Designing a nanobody against a Nitrospinota anti-sigma factor antagonist

This site on the anti-sigma factor antagonist of a Nitrospinota bacterium posed the problem of gripping a largely polar, mostly helical surface. Lysines and glutamates lay among small and neutral polar residues, with little large hydrophobic surface to bury. Charged groups are well served by water, so a binder has to repay them for whatever water it displaces.

The target sequence was: MKCETRKVGNVTIFGIVGDVVFSHLNEIRETIKKEMAEATTNKFLLDLTKVGMIDSAGVGFIVSVYKTVLSNKGSFALINPNEAVESVLQTVGLTRLFKVFESEDEAIKAI

The starting binder was a nanobody (VHH) of 113 residues: EVQLVESGGGVVQPGGSLRLSCVASRIILSDHNVAWYRQTPGNQRDWLATIFASGQLLYADSVKGRFTVSRDNAKNTVYLQMNSLRPEDTALYYCRDLRYDYWGQGTLVTVSS

Predicted starting complex, target first:
Amino acid sequence: MKCETRKVGNVTIFGIVGDVVFSHLNEIRETIKKEMAEATTNKFLLDLTKVGMIDSAGVGFIVSVYKTVLSNKGSFALINPNEAVESVLQTVGLTRLFKVFESEDEAIKAI
Amino acid sequence: EVQLVESGGGVVQPGGSLRLSCVASRIILSDHNVAWYRQTPGNQRDWLATIFASGQLLYADSVKGRFTVSRDNAKNTVYLQMNSLRPEDTALYYCRDLRYDYWGQGTLVTVSS
């Protein structure tokens, strides 16, 4: 699993490649934490285009990112989860908590 | 002119403690995210910790459990408490205001072995 960080204007985008599951989270948690902790802007997107599946630890990780962004009065949204990932997010009620977009362009406009 | 001034650095033995201060002038830090960094010669500045305006704290894994950040809004000051210091903690320590991207001049910490 890996995280590729990119910036478009004042928006920081975390592109995750691979499954967001317990055994893989340590590899990206420090990277994303550091980027949020050093950010001079407060708009963040999590790009799930290349994510295959998510477990309960992965859900907890996304929630922790959201809470950090919210504590900094920022904006947070998800991009392009597959059906399995979106179903998990919907089942646990997280689609009511943060927005999910199908494209990066729509997400950037919205936040 | 906006200034951030770090202080509290010095020479300490391994296992010792120091508290660094970051005092701001001409800006109010209470609504700002403030971060601590350190730098050794020939290297880039390494992020250590951030205190968010909300009071939330994030720490680099390398210092978690040993370093603590706090804020005193009445004194317009952010602190870095450093415990269980090791020789590898020897560095120039900086604070950074993330709202406006200002840096202090640094305070030197030497942990002699």

All structures and effects on binding were computed rather than measured, and they may be mistaken. Residues are numbered sequentially along each chain, not by an antibody scheme.

In the starting model, the binder's framework supplied much of the interface. Its Tyr37 hydrogen-bonded to target Glu38, its Trp47 lay against target Lys33, Lys34, Ala37 and Glu38, and its Asp61 formed a salt bridge with target Lys33 while sitting near the like charge of target Glu30. In CDR2, Thr50, Leu58 and Tyr59 met the target around Lys33 and Ala37, while Phe52 and Gln56 reached the patch formed by target Thr68, Ser71 and Asn72. From CDR3, Leu98 rested on target Glu38 and Asp101 on target Thr40. This design was the first lead.

In trial 1 the binder underwent Ser54Thr, and its complex with the target was predicted to form about as readily as before. The CDR2 serine had only grazed target Ser71. Threonine, which keeps the hydroxyl and adds a methyl group, hydrogen-bonded to that residue's backbone and lay against both it and target Lys73. The added contacts brought no clear benefit, and the starting design remained the current lead.

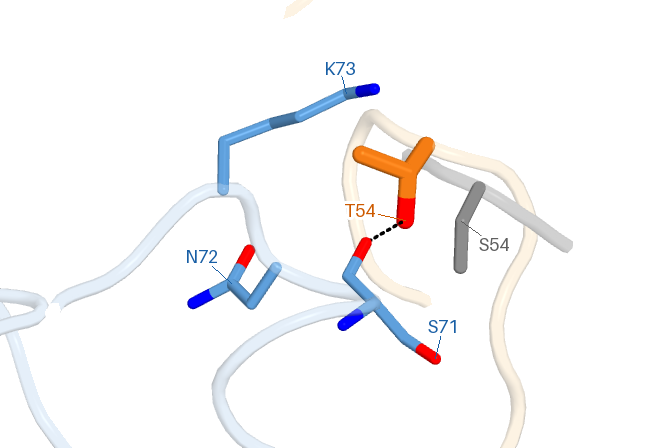
Ser54Thr is shown beside target Ser71, Asn72 and Lys73, with the old side chain gray, the new one orange and the target residues blue. These views use one predicted model apiece and draw its polar contacts as dashes; the text follows the consensus of the predictions, so the two can differ.

Trial 2 combined Gln56Asn, Leu58Asp and Leu98His, which proved highly detrimental to predicted binding. Binder Gln56 had hydrogen-bonded to target Thr68 and Ser71, Leu58 had covered target Lys33 and Ala37, and Leu98 had touched target Glu38. The variant could not be placed reliably on the target. Making both leucine positions polar may have removed useful nonpolar contact, but no single change could be blamed, and none was kept.

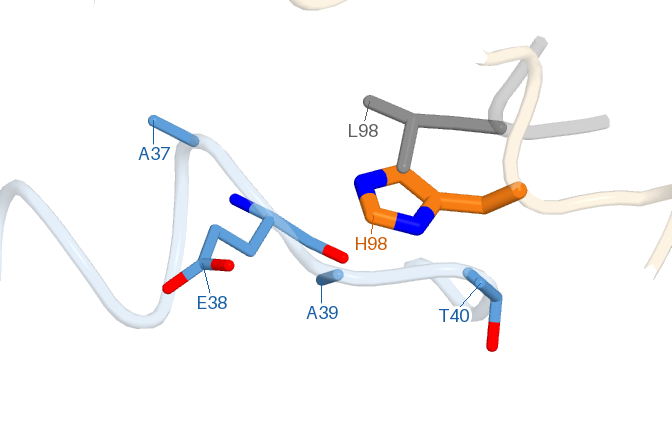
Leu98His is shown near target Ala37, Glu38, Ala39 and Thr40, with the variant laid onto the earlier design's pose.

In trial 3, the changes Ile28Asn, Ser54Thr and Leu57Ile together increased the binder's predicted affinity. Binder Thr54 again hydrogen-bonded to the backbone of target Ser71, while position 28 in CDR1 and position 57 in CDR2 had no lasting contact with the target before or after. Since Ser54Thr alone had made little difference, the contacts at these positions did not explain the gain. All three changes passed into the current lead.

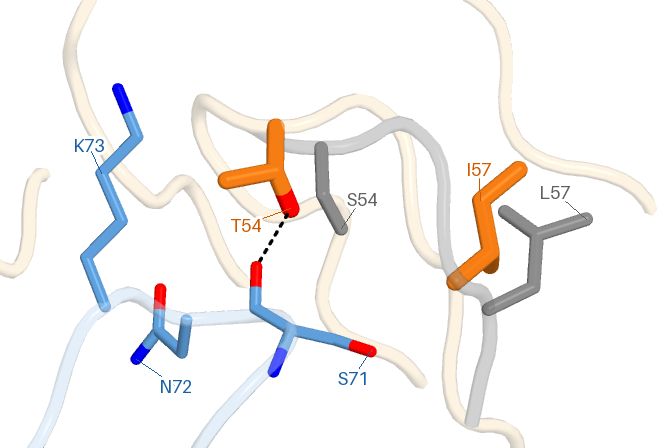
Ser54Thr and Leu57Ile are shown with target Ser71, Asn72 and Lys73.

Trial 4 made Thr54Val, Leu58Val and Arg96Glu, and the expected effect was much weaker binding. In the current lead, Arg96 of CDR3 formed a salt bridge with target Glu38, so a glutamate there would have set like charges together. Valine also lacked the hydroxyl of binder Thr54 and had less reach than Leu58 toward target Lys33 and Ala37. Any of these could have mattered, but the variant had no dependable bound structure to inspect. It was dropped.

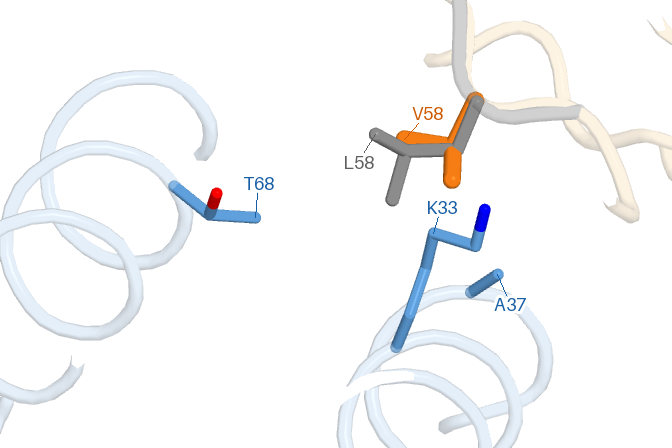
Leu58Val is shown near target Lys33, Ala37 and Thr68, overlaid on the earlier design's pose.

For trial 5, with Thr50Val, Thr54Asn and Leu98Tyr, the computed effect on binding was strongly unfavorable. Binder Thr50 had touched target Ala37 and hydrogen-bonded to its backbone, and valine offers a similar shape without the hydroxyl. The other changes altered the hydrogen-bonding partner of target Ser71 and put a large ring at the position facing target Glu38. No convincing complex emerged, the three effects could not be separated, and the current lead stood.

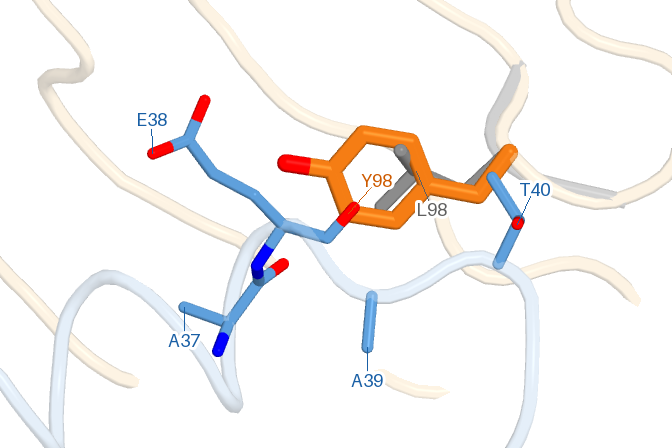
Leu98Tyr is superimposed on the earlier design's pose beside target Ala37, Glu38, Ala39 and Thr40.

In trial 6, the variant carrying Phe52Tyr, Leu58Phe and Tyr59Phe was predicted to bind less tightly than the current lead. Binder Tyr52 kept the contact with target Asn72 and added a hydrogen bond to the backbone of target Met36. Binder Phe58 reached target Thr68 as well as Lys33 and Ala37, position 59 kept its backbone hydrogen bond, and binder Asp101 came against target Thr40. However, binder Trp47 lost its packing against target Lys33, Thr54 its bond to target Ser71, and Asp61 its packing against target Glu30. The bulkier CDR2 may have shifted the binder's seating, and the changes were discarded.

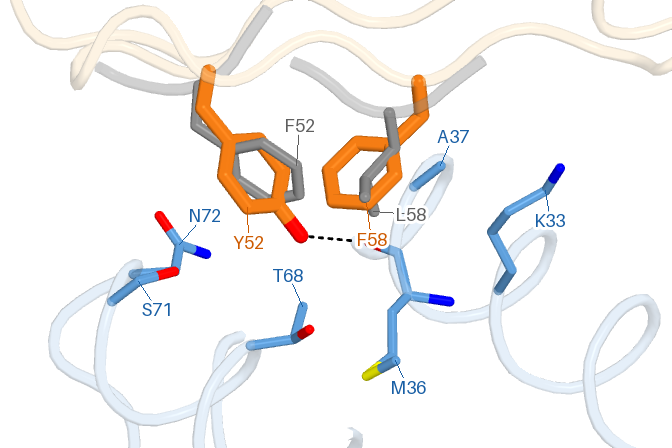
Phe52Tyr and Leu58Phe are shown with target Lys33, Met36, Ala37, Thr68, Ser71 and Asn72.

When the binder underwent Leu98Phe alone in trial 7, the complex was predicted to form far less readily. Leucine had fitted against target Glu38, whereas the phenylalanine variant found no well-defined position on the target. Both side chains are hydrophobic, which suggested that the size or flat shape of the ring was the difficulty. Leucine stayed.

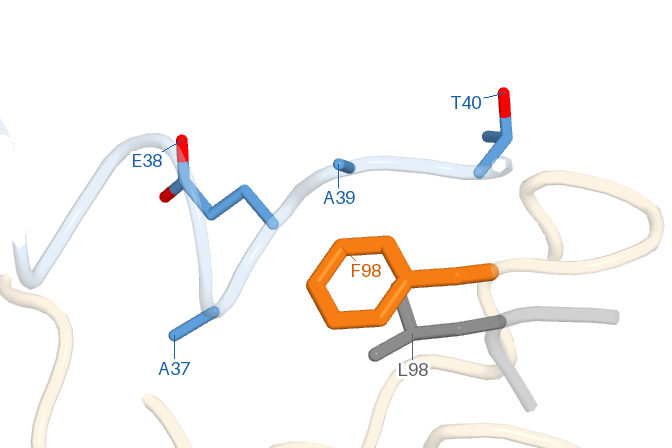
Leu98Phe is shown with target Ala37, Glu38, Ala39 and Thr40.

Trial 8 brought together Thr54Ile, Arg96Asn and Leu98Asn, a set that was severely detrimental to modelled binding. It removed the hydroxyl near target Ser71 and replaced both the positive charge and the nonpolar side chain that CDR3 presented to target Glu38. The bound arrangement became uncertain, so a poorer hold on that glutamate was only a plausible cause. None of the changes was retained.

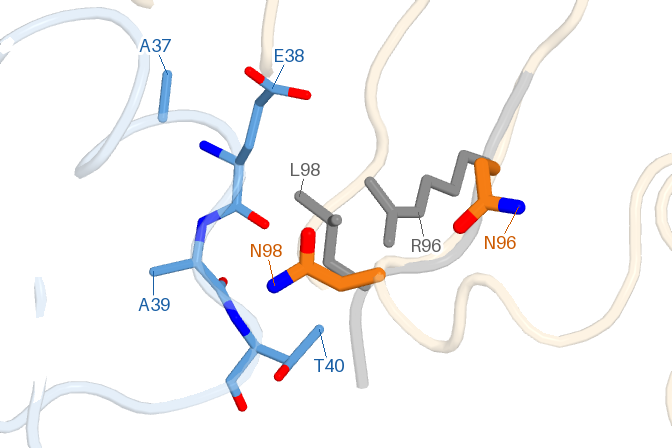
Leu98Asn and Arg96Asn are laid onto the earlier design's pose near target Ala37, Glu38, Ala39 and Thr40.

In trial 9, the Tyr59Ile change did not appreciably alter predicted affinity. This CDR2 position hydrogen-bonded to target Lys33 through its own backbone, which isoleucine did equally well. Elsewhere, binder Gln56 settled against target Thr68, and binder Lys64 came near the like charge of target Lys33. The current lead was unchanged.

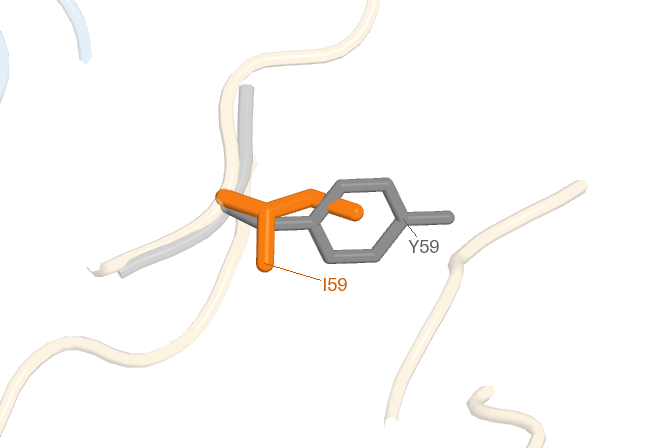
Tyr59Ile is shown with no target residue close enough to be drawn.

Trial 10 made Arg96Asn by itself, and the expected result was far weaker binding. Short, neutral asparagine could not reproduce the arginine's salt bridge to target Glu38, and no trustworthy placement of the binder was found. This change alone thus sufficed for a loss like that of trial 8, probably because the charge pair helped anchor CDR3. Arginine was kept.

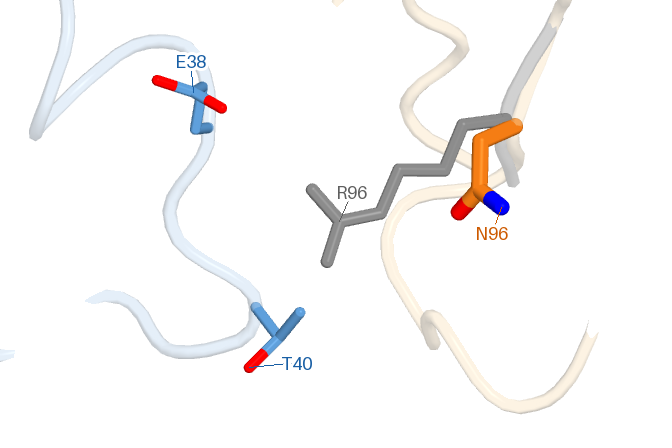
Arg96Asn is shown near target Glu38 and Thr40, overlaid on the earlier design's pose.

For Phe52Pro in trial 11, the predicted effect on binding was very unfavorable. The binder's phenylalanine had lain against target Asn72, while the variant's contacts could not be established. Proline removes the aromatic surface and restricts the backbone, so either lost packing or a distorted CDR2 could have been responsible. The change was set aside.

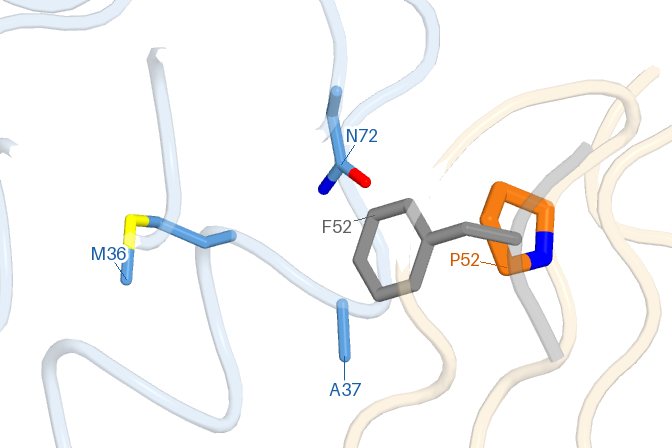
Phe52Pro is shown with target Met36, Ala37 and Asn72.

In trial 12, the Leu98Tyr variant was computed to bind much less tightly than the current lead. As with phenylalanine, exchanging the leucine beside target Glu38 for a ring left no reliable complex, and tyrosine's hydroxyl offered no rescue. The position appeared unsuited to aromatic side chains, which could by itself have accounted for trial 5. The current lead stood.

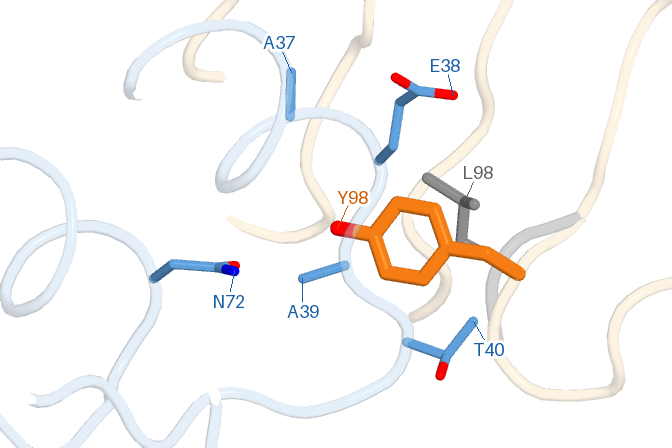
Leu98Tyr is laid onto the earlier design's pose among target Ala37, Glu38, Ala39, Thr40 and Asn72.

With Tyr59His in trial 13, the complex was expected to form about as readily as that of the current lead. The smaller, more polar ring left the binder's backbone hydrogen bond to target Lys33 intact, again suggesting that the side chain contributed little. The change was not adopted.

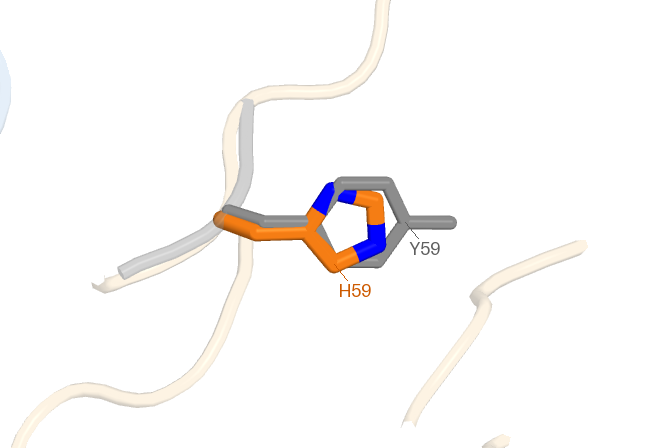
Tyr59His is shown without target residues, none being near enough to draw.

Trial 14 combined Thr50Ser, Gln56Asn and Leu98Tyr, which were strongly detrimental as far as predicted binding went. Serine trimmed a methyl group from the binder residue touching target Ala37, and asparagine shortened a glutamine that, in the current lead, only brushed target Thr68 and Ser71. The variant's position on the target was unresolved, and it was rejected. Because Leu98Tyr alone had already caused a large loss, little could be learned about the other two changes.

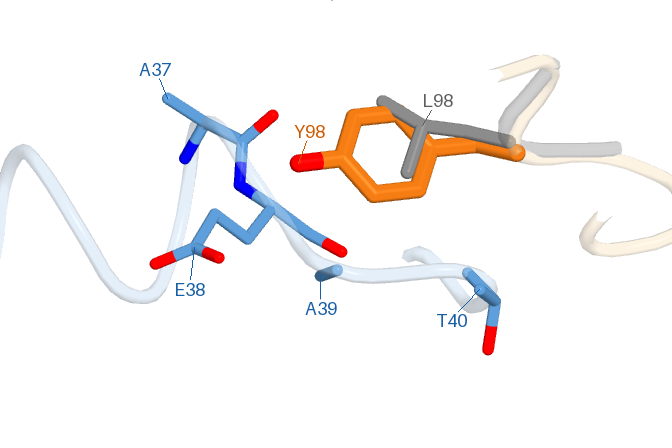
Leu98Tyr is shown on the earlier design's pose, next to target Ala37, Glu38, Ala39 and Thr40.

In trial 15, the Tyr59Lys change left the binder's computed affinity essentially unaltered. The backbone bond to target Lys33 persisted despite the new positive charge. Aliphatic, aromatic and charged residues had now behaved alike here, as would be expected of a side chain lying clear of the target. Tyrosine remained in the current lead.

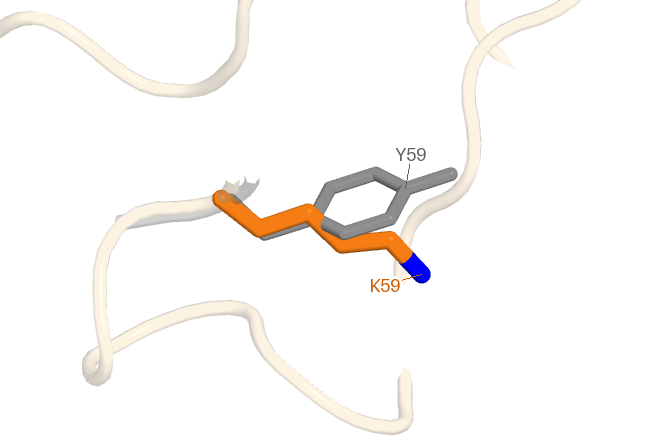
Tyr59Lys is shown with no target residue within drawing distance.

Trial 16 isolated Phe52Tyr, and predicted binding became neither clearly stronger nor weaker. The binder's ring still met target Asn72, and the hydrogen bond to the backbone of target Met36 reappeared, perhaps only repaying the cost of taking a hydroxyl out of water. The change was not kept. Together with the tolerance of position 59, this result pointed to Leu58Phe, or to the combination, as the likelier source of the loss in trial 6.

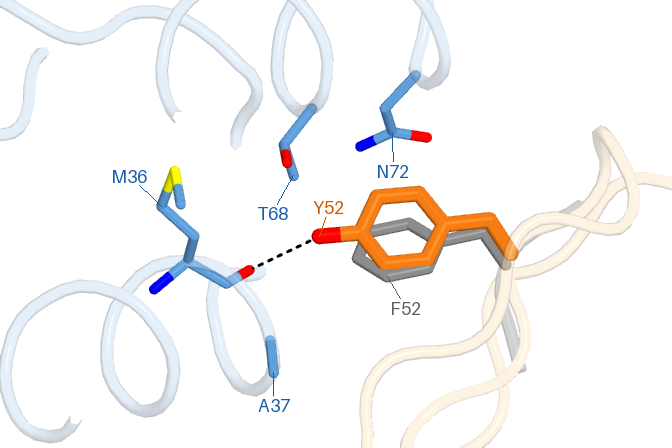
Phe52Tyr is shown with target Met36, Ala37, Thr68 and Asn72.

For Leu98Ile in trial 17, the modelled effect on binding was favorable. Isoleucine lay against target Glu38 as leucine had, but contacts shifted elsewhere. Binder Thr54 now packed against target Asn72, and binder Gln56 and Leu58 against target Thr68, while binder Trp47 lost its contact with target Glu38 and Thr54 its bond to the backbone of target Ser71. Isoleucine has leucine's size and nonpolar character but branches nearer the backbone, which may have let the binder seat itself better. This variant became the current lead.

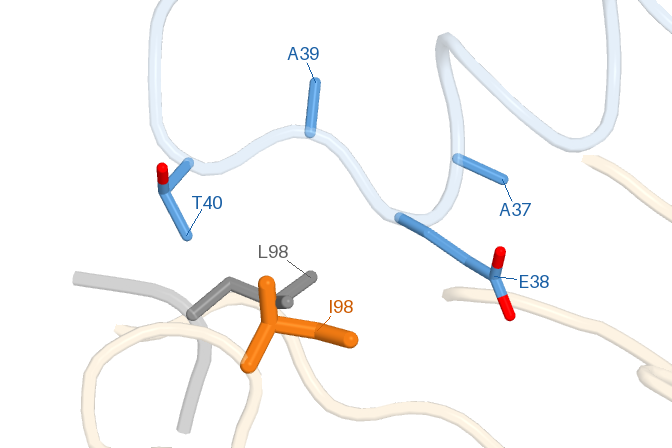
Leu98Ile is shown with target Ala37, Glu38, Ala39 and Thr40.

In trial 18, the variant with Phe52Ser, Gln56Leu and Tyr59Gln was predicted to bind less tightly than the current lead. Binder Phe52 had spanned target Ala37 and Asn72, whereas serine only hydrogen-bonded to the latter. Binder Leu56 touched target Asn72 without glutamine's hydrogen bonds, and Gln59 kept the backbone bond to target Lys33. Binder Leu58 exchanged target Thr68 for Met36, and packing was lost between binder Tyr37 and target Glu38 and between binder Thr54 and target Asn72. Removal of the ring at 52 was a reasonable suspect, though it was not isolated. The set was dropped.

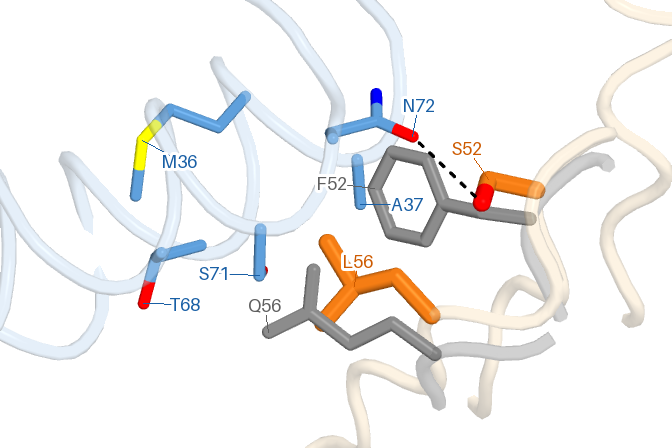
Gln56Leu and Phe52Ser are shown with target Met36, Ala37, Thr68, Ser71 and Asn72.

When the binder underwent Gln56Leu alone in trial 19, the complex was predicted to form more readily. The glutamine had lain against target Thr68 and Asn72 and hydrogen-bonded to target Ser71 and Asn72. Leucine kept only the packing against Asn72, and binder Tyr37 no longer packed against target Glu38, so the contacts did not explain the gain. Possibly the glutamine's bonds were worth little in competition with water, and leucine was cheaper to bury. The change was carried forward, adding to the suspicion on Phe52Ser in trial 18.

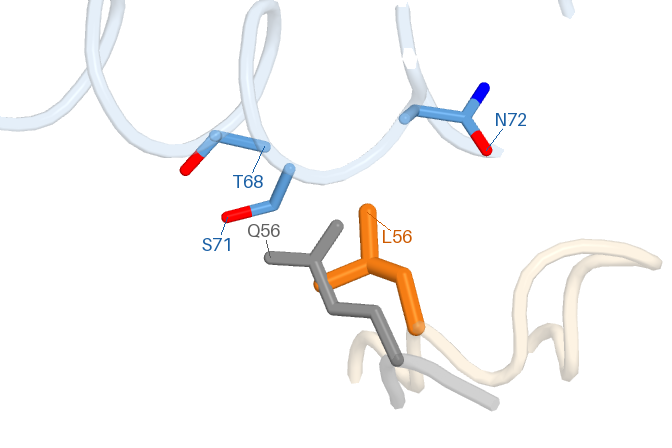
Gln56Leu is shown with target Thr68, Ser71 and Asn72.

The best design overall came from trial 19 and carried Ile28Asn, Ser54Thr, Gln56Leu, Leu57Ile and Leu98Ile. Its interface was modelled with confidence, and its predicted binding was far better than that of the starting design.

Its sequence was: EVQLVESGGGVVQPGGSLRLSCVASRINLSDHNVAWYRQTPGNQRDWLATIFATGLILYADSVKGRFTVSRDNAKNTVYLQMNSLRPEDTALYYCRDIRYDYWGQGTLVTVSS

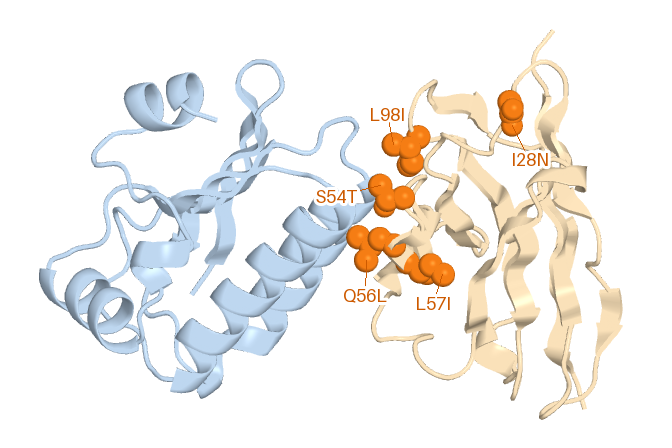
The whole final complex is shown with the target pale blue, the binder pale orange and the side chains that differ from the start as orange spheres.

The predictions favored a binder that met target Glu38 with a salt bridge from Arg96, a hydrogen bond from Tyr37 and a branched aliphatic side chain at 98, preferably isoleucine. Binder Trp47, Thr50, Leu58 and Asp61 covered the stretch from target Glu30 to Ala37, though neither they nor Tyr37 were tested individually. Around target Asn72, the favored binder residues were an aromatic ring at 52 and leucine at 56, accompanied by a threonine at 54 that gave no clear gain alone. Binder position 59 acted through its backbone and tolerated varied side chains. The predictions argued against aromatic rings at 98, loss of the arginine at 96 and proline at 52, and less certainly, from combined changes, against polar residues at 98, serine at 52 and replacement of Leu58. They also gave little reason to pursue extra hydrogen bonds for their own sake on this polar surface.